Engineer: The target is a DNA repair protein from Allopontixanthobacter.

Target sequence: MPLADPRFLTFVRSHFENAREERLHVTYLDSAGHYLADETLATGLTHCAATRARTLFAKAMAADAKGFILAHNHPSGICRPSEDDIRSTDRVRHLAAALDIPLIDHLIVTTAHIYSMQSGRLL

Starting minibinder: MNRTIREPYTPSSVREVVRELKKQASGFASMQVKSSKSKRRIKLFYNRKAGTLVIKNFDPKTNTMKIESVPADDVEAILEAVKRMQ

Predicted complex (target, then binder):
Amino acid sequence: MPLADPRFLTFVRSHFENAREERLHVTYLDSAGHYLADETLATGLTHCAATRARTLFAKAMAADAKGFILAHNHPSGICRPSEDDIRSTDRVRHLAAALDIPLIDHLIVTTAHIYSMQSGRLL
Amino acid sequence: MNRTIREPYTPSSVREVVRELKKQASGFASMQVKSSKSKRRIKLFYNRKAGTLVIKNFDPKTNTMKIESVPADDVEAILEAVKRMQ
């Protein structure tokens, strides 16, 4: 379970160190929850995993991913999803289910905290 | 546990890094490489499916990340990649 692994949380944070703008990152996982690949999908945009869906799923298929975890940071320090985050995540979740490559979680990262959209809790 | 490797980089130290990273099946364990000359943040990960060492090099001057993958059983290639990134 990657979310229970503190090394995974450190790995996630590493993509947002010193970030001055929002970045959207994806980690692709095998059926055991082990690392296959990762990618920065967007930089400088508050948008939105849904507008990057073609790239997201093309790379998922190329990696033979069995699931993926999204992450993005809020430079503001507000470790809660926006309404756009919620809508975009819901759309990606539906597309992922249709392709049988599930979205496992979407994490919101700030300097102080990581918020799990799946659980609705800080990690 | 995240550990730090320091200069000088030798074939023996590289083999130990690979051995330690392989112990973690998830692929999310890392080793940090410290350089006396560079503010770059170099982290090493192991991709078990591909059999590669993934080298992520963050440059704080440009706020960018370079990623390179090297076969984990090719110690000379790993040494060269780490030295090149400093």

Analyst: All structures and binding outcomes here are computed predictions, not measurements.

Engineer: Binder Phe28 sits in a loop, against target Arg7, Phe8, Phe11, Thr27, Leu29 and Tyr35. Can F28V be regarded as beneficial for engaging the target?

Analyst: No, it is predicted to be detrimental, and the starting design remains the incumbent. The candidate has no reliable pose. Valine is probably too short to cover this largely hydrophobic patch as a phenyl ring does.

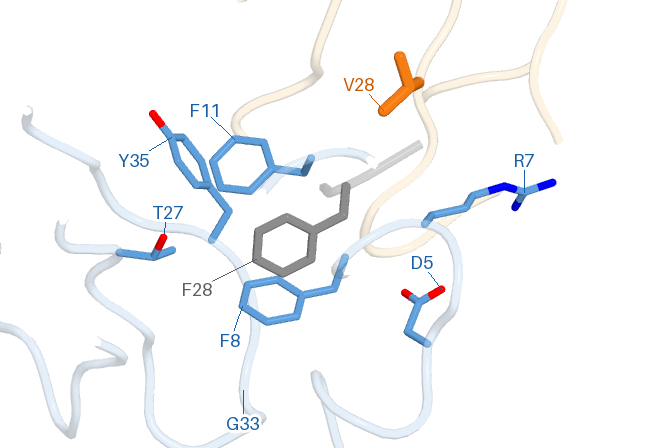
F28V laid onto the earlier pose near target Phe8, Phe11 and Tyr35, with the old side chain gray, the new one orange and target residues blue. Here and below, any dashes link polar atoms that lie close in one sampled model; only those that persist from model to model count as bonds in the text.

Engineer: Lys56, on the binder's fourth strand, hydrogen-bonds to target His15 and forms a salt bridge with Asp38. Can I order K56I without worrying about losing binding?

Analyst: No, predicted binding drops, so lysine stays. The new placement is uncertain, but isoleucine has neither a charge nor a side-chain donor, which likely leaves both polar partners unserved.

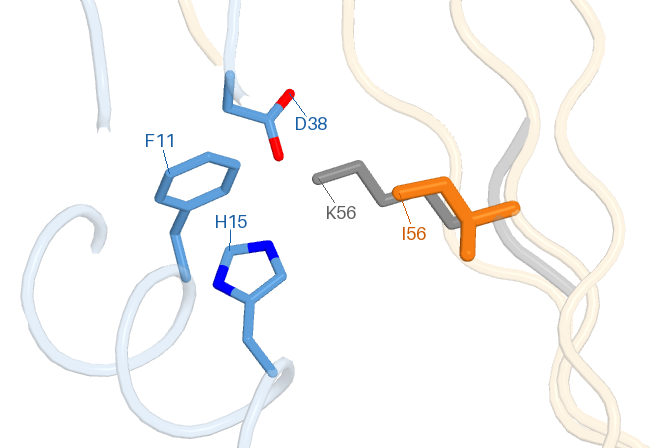
K56I laid onto the earlier pose, with target Phe11, His15 and Asp38.

Engineer: The backbone of binder loop residue Ala25 hydrogen-bonds to target His34. How does A25S alter recognition?

Analyst: Predicted recognition is about unchanged, and the incumbent stands. The pose is too uncertain to read, though a backbone bond plausibly gains little from an added hydroxyl.

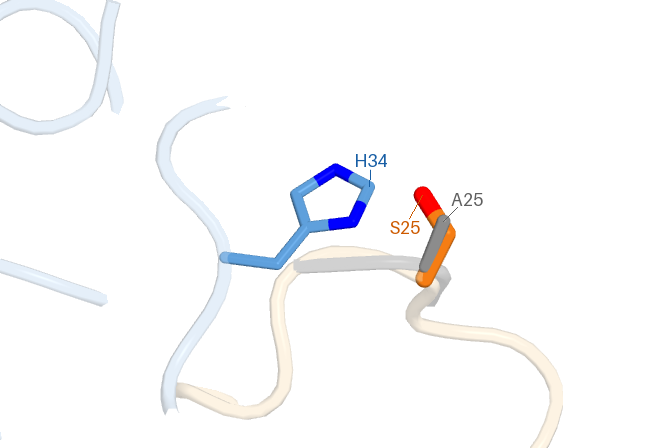
A25S beside target His34.

Engineer: Next door, binder Ser26 makes a backbone-to-backbone hydrogen bond with target Tyr35. Is S26D beneficial?

Analyst: No, it is computed to be detrimental and is dropped. No dependable pose emerges. Aspartate's short, forked side chain may suit this loop poorly, and target Asp5 nearby could add some repulsion.

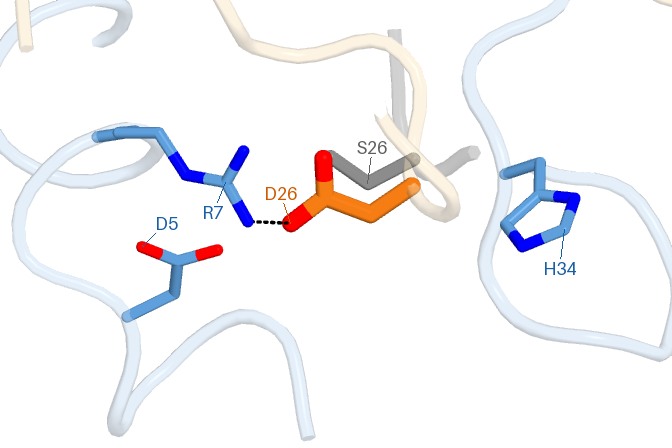
S26D with target Asp5, Arg7 and His34.

Engineer: Can I order S26M, replacing that same backbone-bonded serine, without losing binding?

Analyst: Yes, predicted binding holds roughly steady, though that doesn't displace the incumbent. The pose is doubtful, so I can only infer that a flexible, unbranched side chain finds room.

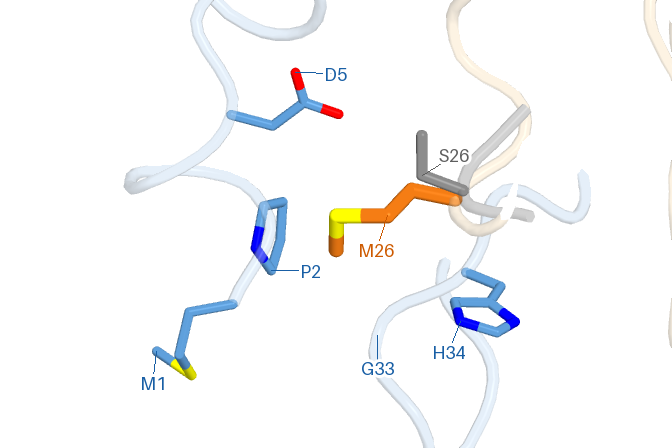
S26M with target Met1, Pro2, Asp5, Gly33 and His34.

Engineer: Back to binder Phe28, on the patch around target Phe8, Phe11 and Tyr35. What does F28I do to recognition?

Analyst: Modelled recognition worsens, and phenylalanine is kept. The candidate finds no convincing placement. Isoleucine is larger than valine but still lacks a flat aromatic face, so hydrophobicity alone seems insufficient.

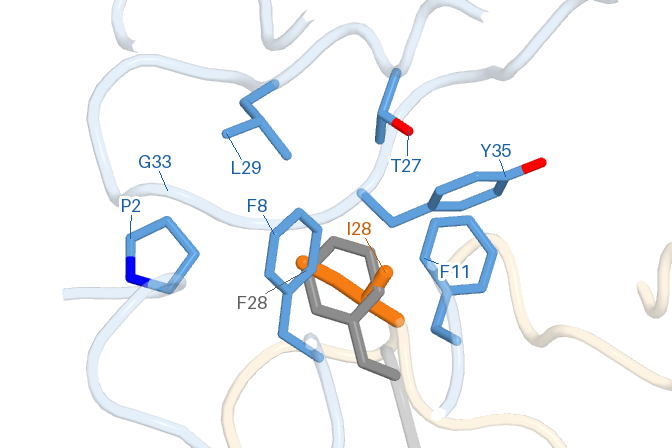
F28I among target residues including Phe8, Phe11, Leu29 and Tyr35.

Engineer: Asn47, on the binder's third strand, rests against target Tyr35 and hydrogen-bonds to the backbone of Leu36. Does N47F benefit engagement?

Analyst: No, the prediction is unfavorable, so asparagine stays. There is no trustworthy pose, but a phenyl ring cannot replace the amide's hydrogen bond and may crowd the target's strand.

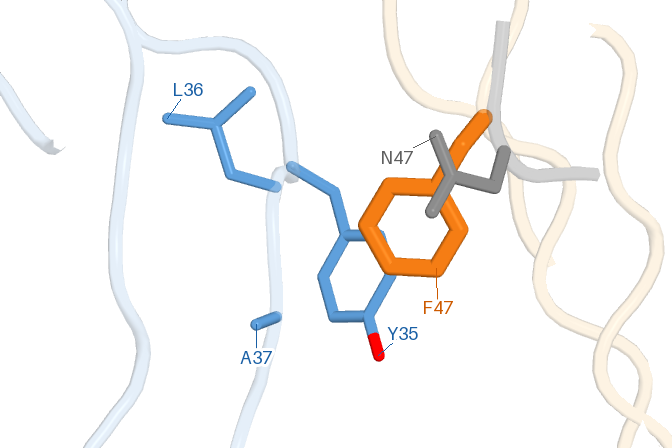
N47F laid onto the earlier pose, with target Tyr35, Leu36 and Ala37.

Engineer: Ile67, on the binder's fifth strand, has no consistent contact with the target. Can I order I67K without risking binding?

Analyst: Yes, binding is predicted to improve, and this candidate becomes the incumbent. Lys67 hydrogen-bonds to the backbone of target Asp38 and forms a salt bridge with Glu39. Elsewhere, binder Lys43 now touches target Ser14. The long, positively charged side chain probably helps by reaching an acidic stretch that isoleucine cannot use.

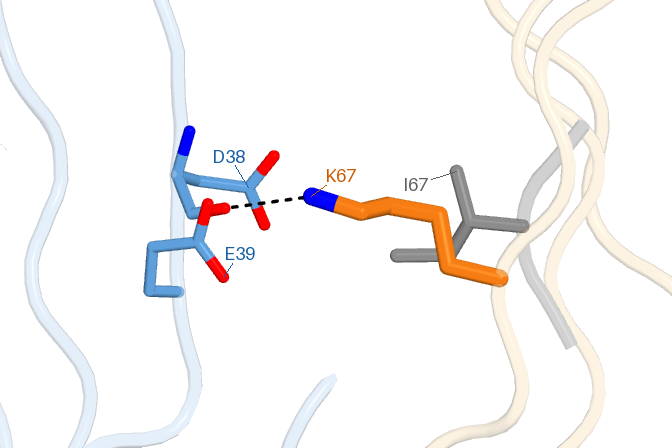
I67K with target Asp38 and Glu39.

Engineer: Binder Ser26 still pairs with the backbone of target Tyr35. How does S26N affect recognition?

Analyst: Predicted recognition worsens, and the I67K incumbent holds. Asn26 keeps the backbone bond, adds a hydrogen bond to target Asp5 and leans on His34, so the contacts don't explain the decline. Since neutral asparagine loses ground as aspartate does, their shared shape may matter more than charge.

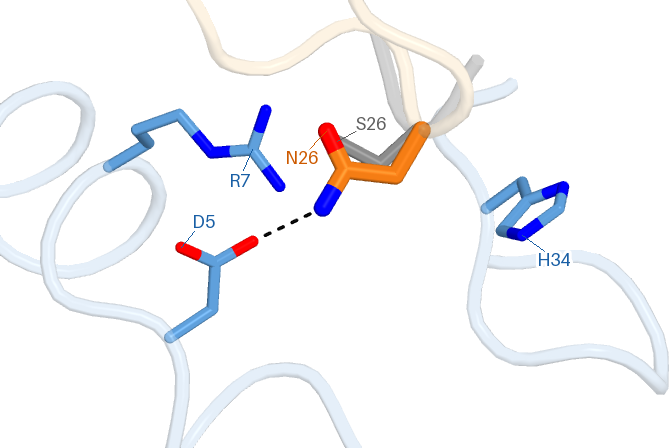
S26N with target Asp5, Arg7 and His34.

Engineer: In the incumbent, binder Phe28 touches target Arg7, Phe8, Phe11, Thr27, Leu29, His34 and Tyr35. Can F28W be counted as beneficial?

Analyst: No, it is predicted to be strongly detrimental and is set aside. Its placement is unresolved. Tryptophan is aromatic, but its fused rings are probably too bulky for a site that fits phenylalanine.

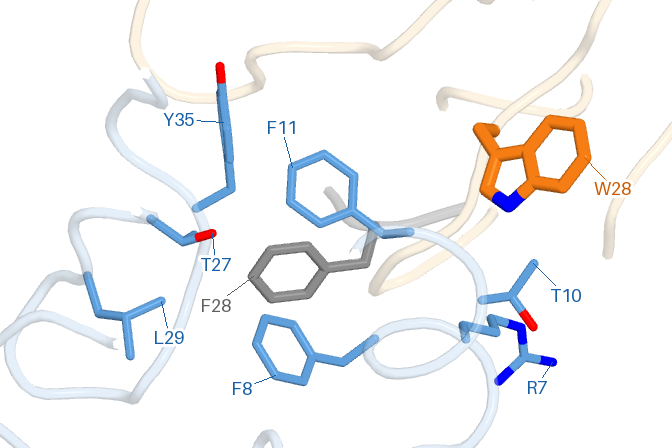
F28W laid onto the earlier pose, near target Arg7, Phe8, Phe11 and Tyr35.

Engineer: Binder Ser30, in the same loop, makes no lasting target contact. Is S30P safe to order?

Analyst: Yes, computed binding improves, and S30P joins I67K in the incumbent. Pro30 makes no lasting contact either, but others shift. Binder Phe28 gains target Pro2 and loses Thr27, binder Asn47 settles against target Leu36, and binder Lys49 hydrogen-bonds to the backbone of target Asp64. Binder Lys43 loses its contact with target Ser14 and a salt bridge with Glu17. Proline restricts the backbone, so it may steady the loop that presents Phe28.

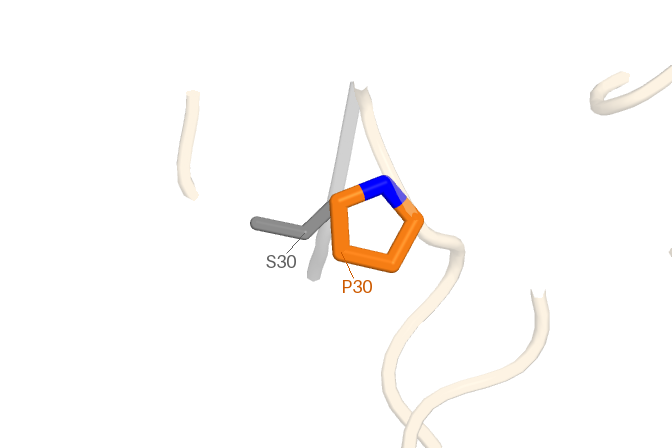
S30P, with no target residue close enough to be drawn.

Engineer: Ser13, in the binder's first helix, also has no steady target contact. How does S13Q change recognition?

Analyst: Recognition improves in the prediction, so S13Q is carried forward. Gln13 doesn't engage the target, and binder Lys49 loses its backbone bond to target Asp64, so the contacts offer no explanation. Glutamine generally favors helices more than serine does, which might stabilize the binder itself.

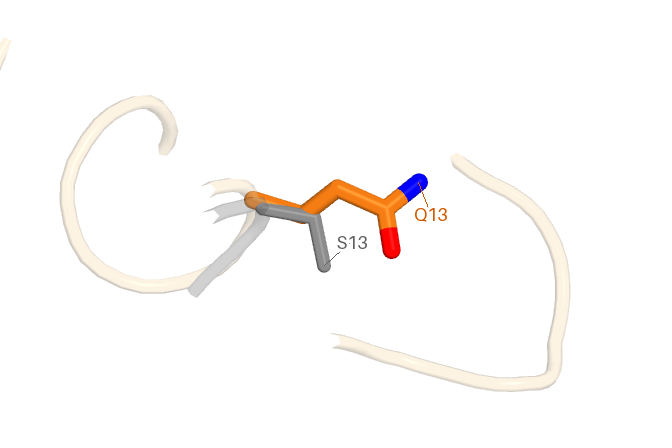
S13Q, with no target residue near enough to show.

Engineer: Lys43, on the binder's third strand, only grazes target Ser14. Is K43F beneficial for engagement?

Analyst: No, the predicted loss is large, and lysine remains. Phe43 finds no steady partner, and binder Val54 loses contact with target Tyr35. Binder Arg41 gains a salt bridge with target Glu17, while binder Lys56 and Asn63 gain hydrogen bonds to target His15 and Arg23, respectively. These changes hardly account for such a drop, though a hydrophobic ring may be ill suited to this polar edge.

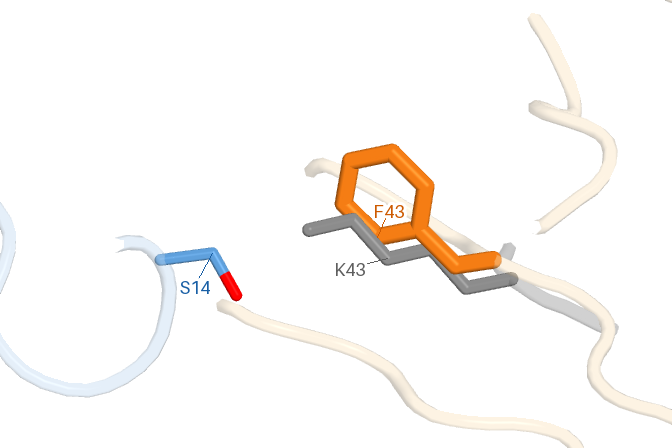
K43F beside target Ser14.

Engineer: Can I order S26W, at the binder serine bonded to target Tyr35's backbone, without worrying about binding?

Analyst: No, predicted binding falls sharply, so serine stays. The pose cannot be trusted. Methionine is tolerated here, so length alone is unlikely to be the problem, but a broad, rigid indole may disrupt the backbone pairing.

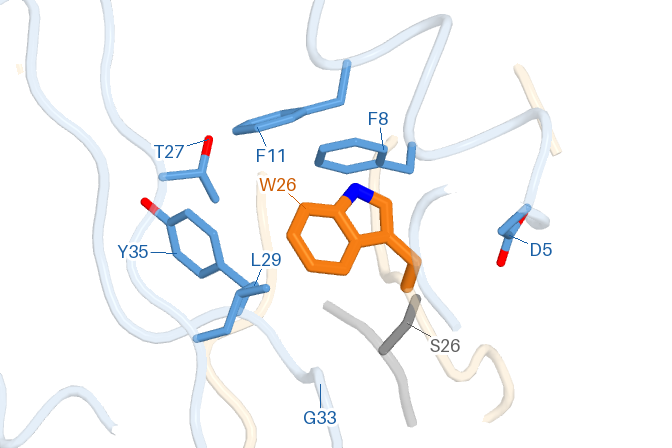
S26W among target residues including Asp5, Phe8, Phe11 and Tyr35.

Engineer: Phe45, on the binder's third strand, lies against target Phe11 and Tyr35. How does F45W alter recognition?

Analyst: Modelled recognition worsens, and the incumbent is unchanged. Trp45 touches the same partners, while binder Phe28 gains target His34, binder Lys49 meets target Asp64, and binder Lys56 hydrogen-bonds to target His15. None of that explains the decline. The larger ring may simply fit less comfortably.

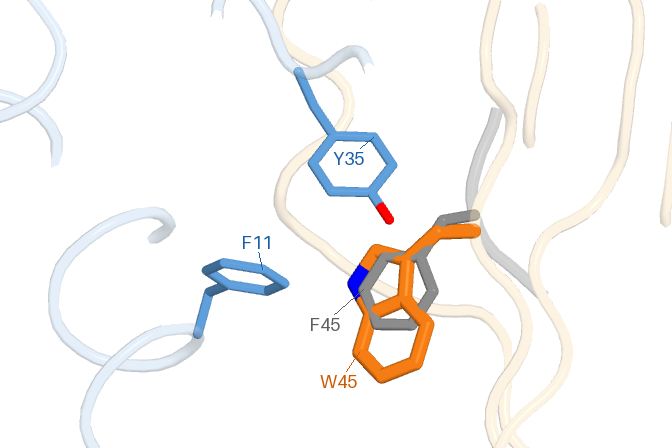
F45W with target Phe11 and Tyr35.

Engineer: Asn63, on the binder's fifth strand, hydrogen-bonds to target Arg23. Can N63G be regarded as beneficial?

Analyst: Yes, it is predicted to be highly beneficial, and this candidate takes over as the incumbent. The backbone of Gly63 hydrogen-bonds to target Thr40, while the backbone of binder Pro60 picks up target Arg23. Binder Lys56 hydrogen-bonds to target His15, and binder Phe58 rests against that same histidine. Glycine's flexibility and lack of a side chain probably let this region settle closer to the target.

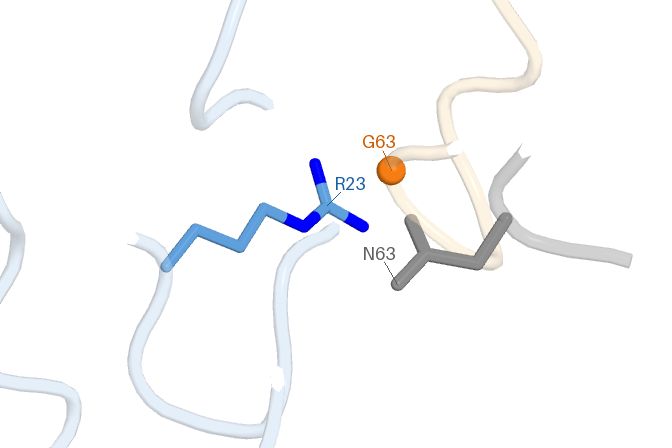
N63G, with the old binder laid onto the new pose, beside target Arg23.

Engineer: Binder Phe28 now contacts target Pro2, Arg7, Phe8, Phe11, Leu29 and Tyr35. Can I order F28L without losing binding?

Analyst: No, expect a steep drop in predicted binding, so the incumbent stays. No credible pose is found. Leucine is hydrophobic and near phenylalanine in size, which again suggests that the ring's flat shape matters.

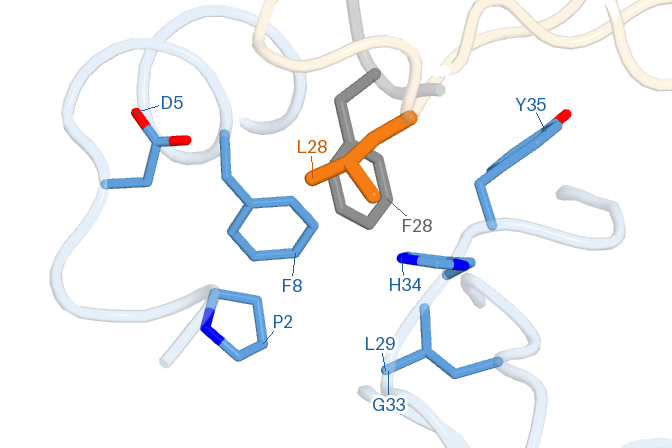
F28L among target residues including Pro2, Phe8, Leu29 and Tyr35.

Engineer: Which design comes out best overall?

Analyst: The one carrying S13Q, S30P, N63G and I67K. It is predicted to bind far better than the start, and its modelled interface is confident.

Final sequence: MNRTIREPYTPSQVREVVRELKKQASGFAPMQVKSSKSKRRIKLFYNRKAGTLVIKNFDPKTGTMKKESVPADDVEAILEAVKRMQ

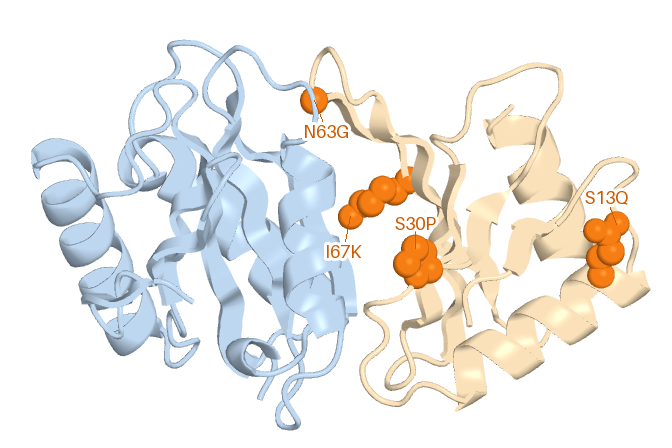
The whole final complex, with the target pale blue, the binder pale orange and side chains that differ from the start as orange spheres.

Engineer: So what does this target want from a binder?

Analyst: The predictions favor phenylalanine at binder positions 28 and 45, covering the hydrophobic patch around target Phe11 and Tyr35. They disfavor tryptophan at either, and valine, isoleucine or leucine at 28.

Around that core, they favor polar partners. Binder Lys56 serves target His15 and Asp38, binder Lys67 serves target Asp38 and Glu39, and binder Asn47 bonds to the backbone of target Leu36. Hydrophobic replacements fare worse at 47 and 56, and much worse at Lys43, despite its faint contact.

Backbone bonds also carry the modelled interface, from binder positions 25 and 26 to target His34 and Tyr35, and from 60, 61 and 63 to target Arg23 and Thr40. Glycine is favored at 63. At 26, serine or methionine is acceptable, while aspartate, asparagine and especially tryptophan are best avoided. Away from direct contact, the predictions favor binder Pro30 and Gln13, possibly because they help the binder hold its shape.